A minibinder on the surface of Cas4

The surface covered here belongs to Cas4, a CRISPR-associated exonuclease from Thermoprotei. It combines a largely nonpolar helix face with neighboring strands and their loops. The binder was a 63-residue protein with three helices and a short strand. Nothing was measured in a laboratory: all structures were predicted, and each effect was judged by calculation.

Target sequence: MKEQLDRLEELRNERIIYVTDLVSCSHKLKLRRLYPELSLRFEPGAVIGNLIHAGLEEILSEEGYQVEYPVERGFEVNGVEYILKGRVDAFHPEKKLVVEIKSSRDTQNKPHEHHVYQLQVYLNLLEVDKGILIYITPDGFLEYSVEREKINIKALIKTLVNDEIHPRWSWECRYCLFRRICSYAYVEK

Starting binder: EPLLAIILEKIQQKGNKGILIALYKFFFPDSDDEDDDERVEKFKEYLEGKVDTYESRTKRYKR

Predicted starting complex, target first:
């Protein structure tokens, strides 16, 4: 609750960007800022996922991971100082290992490209070479080891704030909350 | 080695009852006639079978 309210206030500040915004459609951020009330939607399935996520993080905490680890860095783009914010599910400072946990409906078509891209942004922000992407699904558990590849985060911020990539992924519009009101909506064949 | 193996072992041995129930309901959403103690035991049995069959893969980001 408090976290959602804090993010709503930060959404009004155009100089604050989240990692999840950076790896998504640029126009979705604009629409989220125009219609912030739609970002407060509550989904019952999300409650179970949150419980699972919190429980796994508790186990990781016992194994020396810092859970819900905040990351933040400033970037100057177009003469403007932006703050890129994110939160890593688990980070082990001694092992130099970033972990991201995802709940999913099945084991099909994994790993998802936007999940890998999100993890790569974290690896670059933390200057860490290895990340682990874990999927929890009714069909089983999957673990992917991801090696850091260099990303030009400043260029990503530029394309985001200039609204230059919509969608970022060919499948995004199909699942976009704003699809029905978006002038750029694209439906993949 | 694989982090997932460590997580599954910890869940099986000393997992919080609340997390075990939530996982059971997530994995078996149609089983609504059981009490929580039974759910916990069934899920522990399920995990035992999965410890030997989980998958781990290396994936590099490509753009």

Initially, the binder's first helix lay against target I59, L60 and F141, and its second against target I52, L56 and I136. Its tail made backbone hydrogen bonds with target E143 and S145. Each design was made from, and compared with, the best design so far.

The first design, L23F/E55D, was predicted to be neutral. Binder L23 had rested on target I52, while E55 had paired with target E143 through the backbone, which aspartate could also do. The variant could not be placed reliably, leaving its contacts unknown, and the starting design was kept.

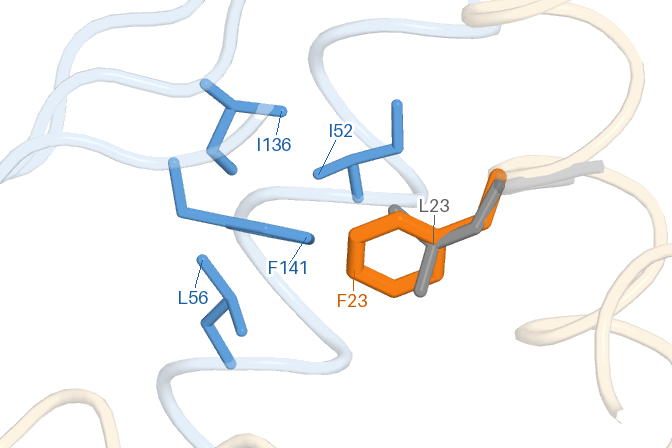
L23F is shown near target I52, L56, I136 and F141, with the old side chain gray, the new one orange and target residues blue. The close-ups each come from a single predicted structure, whose polar contacts are dashed; only those that persist from model to model count as bonds in the text.

A22M/E55K ranked about the same as the start and was set aside. Binder A22 had only grazed target I48, L51 and I52. No dependable pose emerged, though tolerance of the charge reversal fit a backbone role for binder position 55.

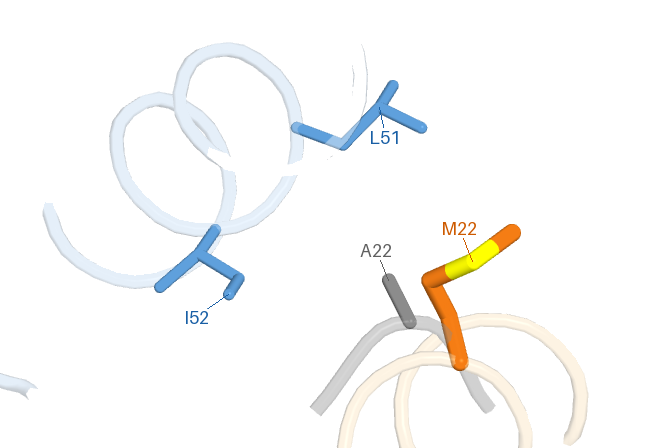
A22M is shown beside target L51 and I52.

The calculation disfavored K14Y/L47E. Binder K14 had scarcely reached target E62, whereas L47 had leaned on target F141. A carboxylate beside that aromatic ring may have been costly, but the new pose was uncertain and the swaps were not separated.

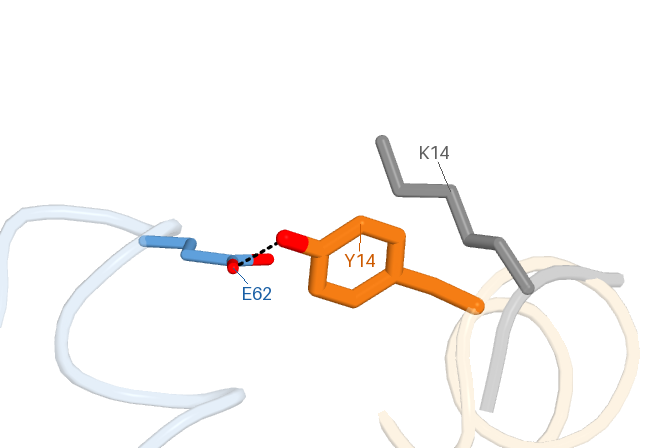
K14Y is shown beside target E62.

I19L ranked far better and became the best design so far. Leucine kept the contacts with target G55 and L56 and added I52, while binder F26 gained contacts with target S103 and R105. Moving the side chain's branch one carbon outward probably let the second helix settle more snugly.

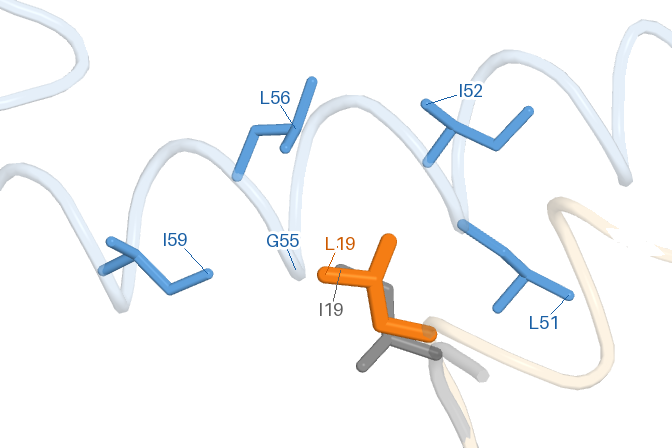
I19L is shown with target L51, I52, G55, L56 and I59.

L19S/F26E was predicted to be strongly deleterious. Binder L19 had covered the target helix, and F26 had sat among target I48, I52, I136 and P138. No reliable pose remained, plausibly because a small hydroxyl group and a charge were poor replacements on this oily surface.

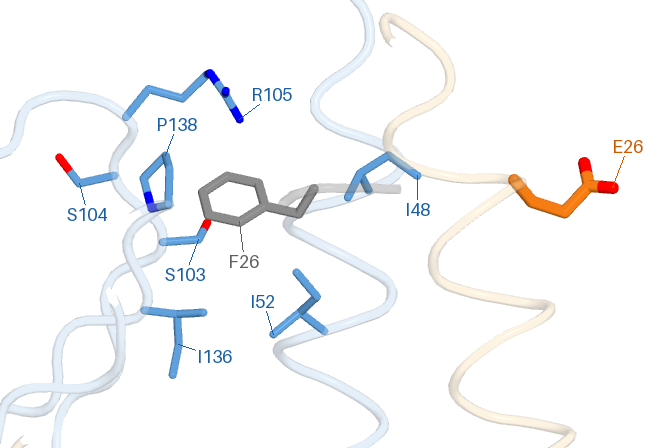
F26E is laid onto the earlier pose, near target I48, I52, R105, I136 and P138.

With L23R/R63M, the design ranked far worse. Binder R63 had lacked a steady partner, while L23 had touched target I52. Bringing a charge to that nonpolar contact seemed the likelier cause, although the variant's placement was unresolved.

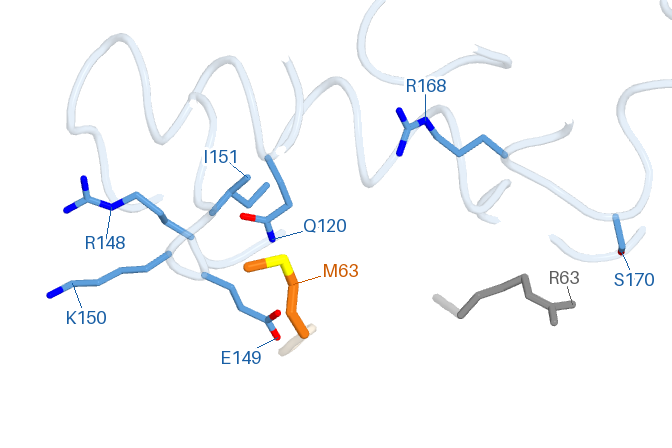
R63M is laid onto the earlier pose, near target Q120, E149, I151 and R168.

I7L/T58V was favored by the calculation, and both swaps were carried forward. Binder L7 retained target L60 and also reached I134. Binder V58 lay against target E143, where threonine had made no lasting contact, and neighboring R57 regained its backbone pairing with that residue. Either fuller helix packing or valine's preference for strands could have helped.

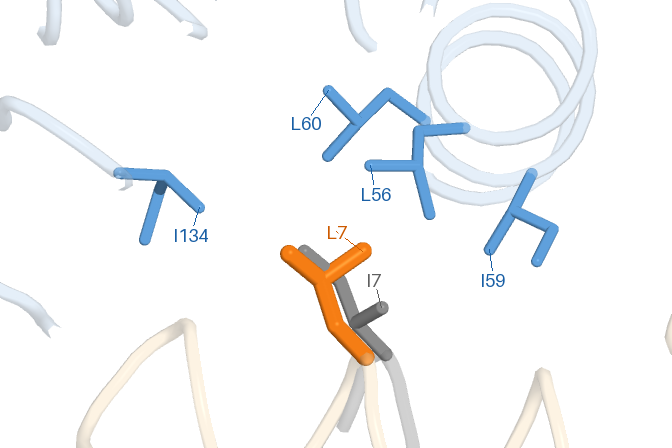
I7L is shown with target L56, I59, L60 and I134.

F27M/R57I ranked worse than the best design so far. Binder M27 traded target I136 for T137, and I57 lost arginine's hydrogen bonds to the backbone of target D139 and E143. The first helix also shed contacts with target I134 and F141. Nonpolar contact apparently failed to make up for these losses.

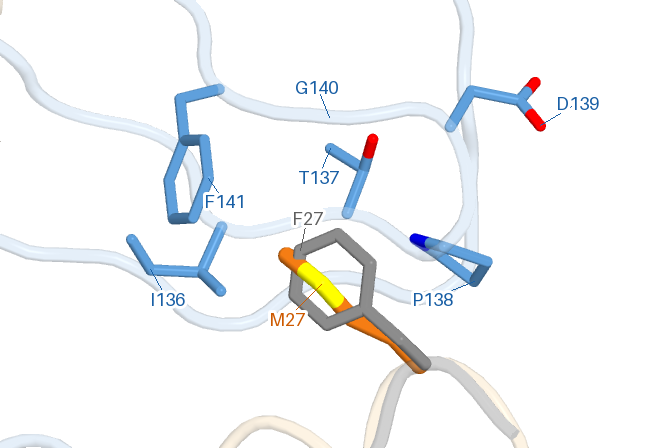
F27M is shown beside target I136 through F141.

The calculation strongly disfavored K10S/A22M/F26Y/R60M. Binder K10 and R60 gave up salt bridges to target E63 and E147, respectively, while M22 stayed on target L51. Binder Y26 hydrogen-bonded to the backbone of target S104 and I136 but left I48, S103 and R105. The lost charge pairs may have mattered, though no single swap could be blamed.

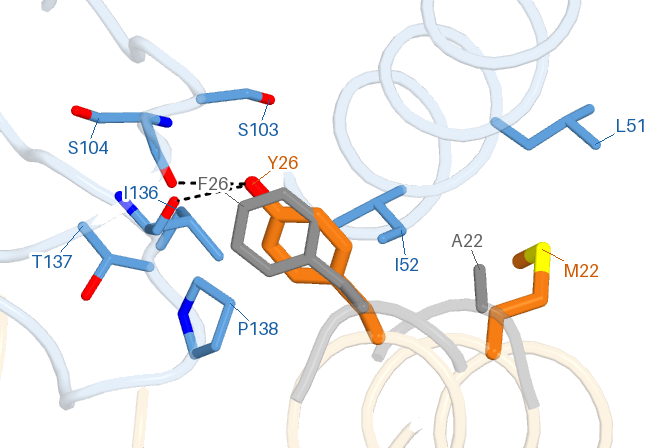
F26Y and A22M are shown with target L51, I52, S104, I136 and P138.

L8W was predicted to be deleterious. Tryptophan met target F141 just as leucine had, but contacts shifted elsewhere: binder L7 exchanged target I134 for I59, and binder A22 and N16 parted from target L51 and E58. Despite new contacts with target R105 and P138, the bulky ring seemed to have nudged the binder into a poorer fit.

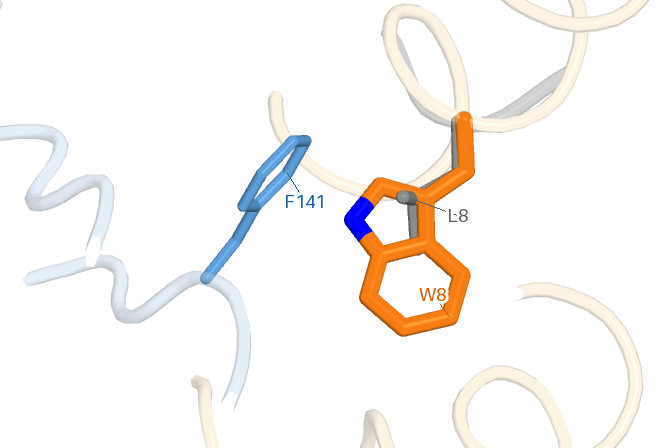
L8W is shown beside target F141.

L3I/L8I/F26H/F27M ranked better and became the best design so far. Binder H26 hydrogen-bonded to the backbone of target S104 and I136 while keeping its own backbone bond to target R105, suggesting that a compact polar ring suited this site. Binder I3 left target L60 and Y65 but stayed on V99, I132 and I134, and binder I8 and M27 both kept target F141. The gain belonged to the swaps as a group.

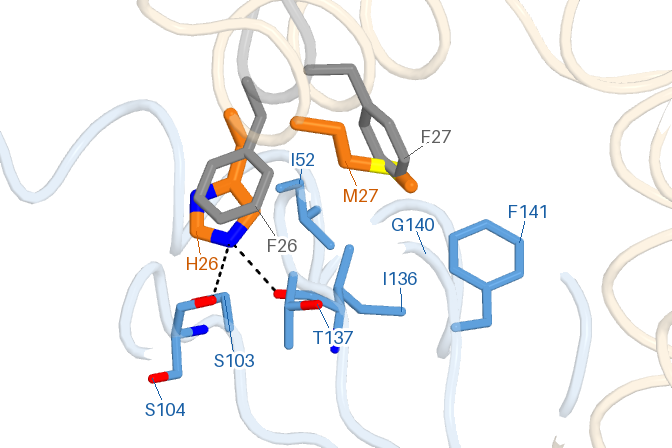
F26H and F27M are shown with target I52, S103, S104, I136, G140 and F141.

K14Y/L19M/L23S/Y61L was heavily disfavored. It removed the salt bridge from binder K14 to target E62, altered both leucines covering target I52, and replaced the ring lying on target P111, V116 and V146. With so much changed and no trustworthy pose, the cause could not be narrowed down.

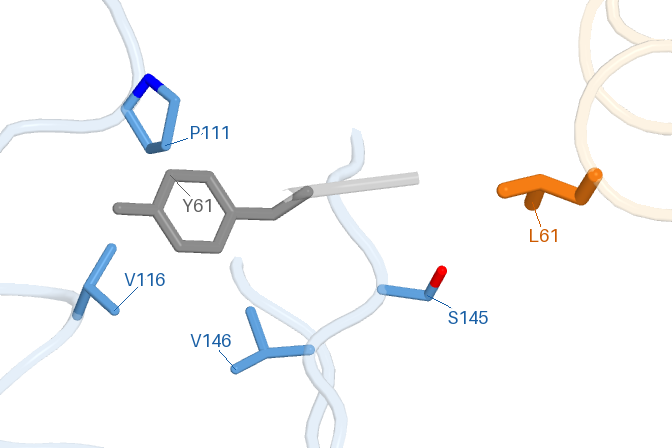
Y61L is laid onto the earlier pose, near target P111, V116, S145 and V146.

The design carrying K10R/R57I ranked worse. Binder R10 preserved the salt bridge to target E63, but I57 lost hydrogen bonds to target D139, F141 and E143. R57I had now appeared in two disfavored designs, which implicated it without isolating it.

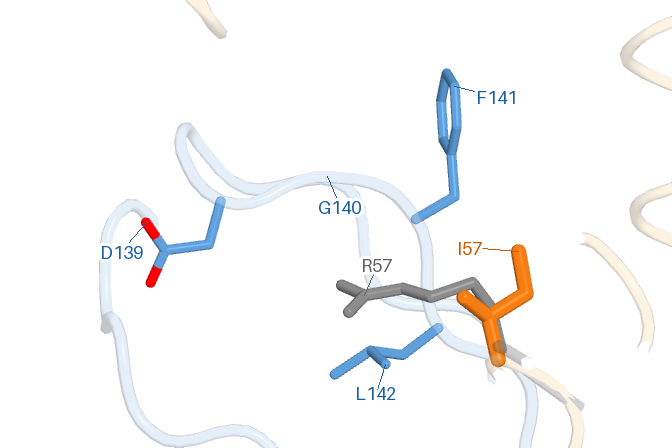
R57I is shown with target D139, G140, F141 and L142.

H26F/K59R was predicted to be deleterious. Binder R59 made the same contacts as lysine. Binder F26 touched more of the target than histidine had, yet could not hydrogen-bond to the backbone of target S104 and I136, and binder K25 lost its bond to target R105. Polar complementarity appeared to outweigh extra packing here.

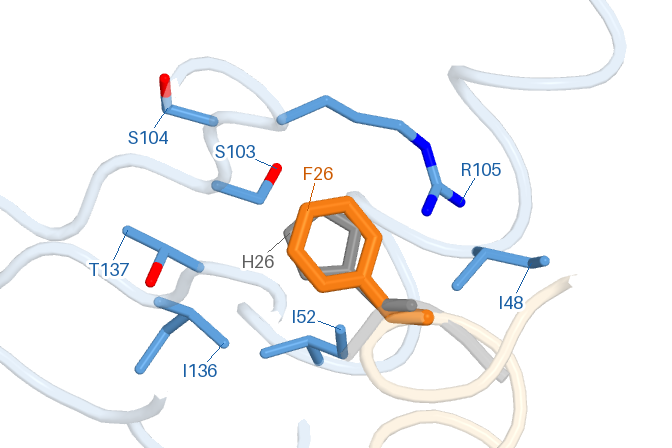
H26F is shown with target I48, I52, S103, S104, R105, I136 and T137.

K14P/L23N ranked far worse. Proline could not replace the salt bridge to target E62 and may have strained the binder's loop, while asparagine put a polar amide where leucine had met target I52. Both explanations were tentative, since the calculation found no convincing placement.

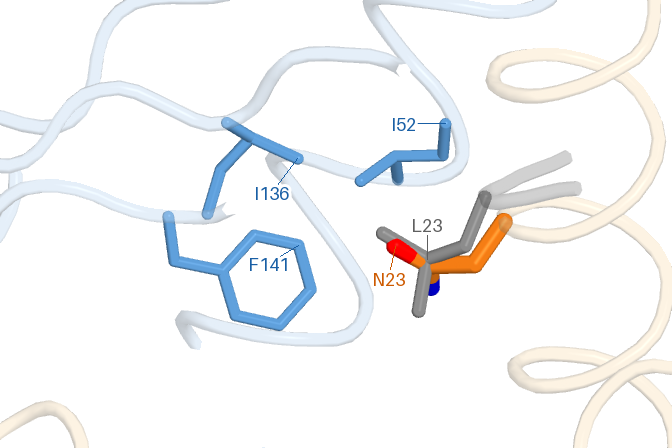
L23N is shown with target I52, I136 and F141.

The best design overall carried L3I/I7L/L8I/I19L/F26H/F27M/T58V. It ranked far better than the start, and its interface was predicted with confidence.

Final binder: EPILAILIEKIQQKGNKGLLIALYKHMFPDSDDEDDDERVEKFKEYLEGKVDTYESRVKRYKR

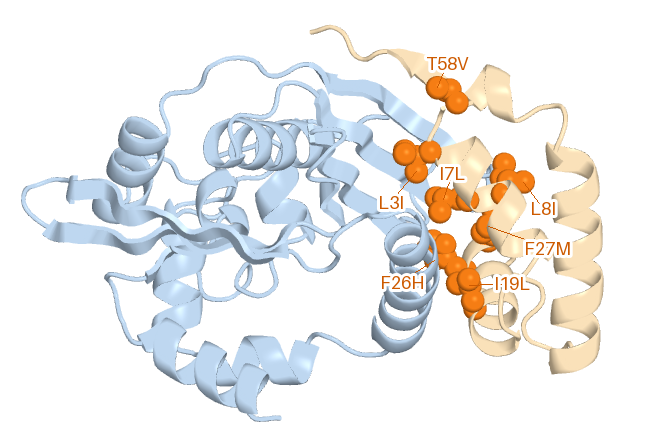
The final complex is shown with the target pale blue, the binder pale orange and side chains that differ from the start as orange spheres.

Against this target, the predictions favored nonpolar side chains of moderate size over target I52, L56, L60, I134 and F141. Leucine at binder position 19 had the clearest support, and aliphatic residues at 3, 4, 7, 8, 11, 23 and 47, with methionine at 27, extended that layer. At binder position 26, the preferred design had histidine, able both to pack and to bond to the target backbone. Along the target strand from E143 to S145, it combined backbone pairing with the side chains of binder R57, V58 and Y61, while binder K10, K14 and R60 met target glutamates.

The calculation disfavored tryptophan at binder position 8. Less certainly, because those swaps came with others, it argued against polar or charged residues at binder positions 19, 23 and 47, glutamate or tyrosine at 26, isoleucine at 57, and removal of the surrounding salt bridges.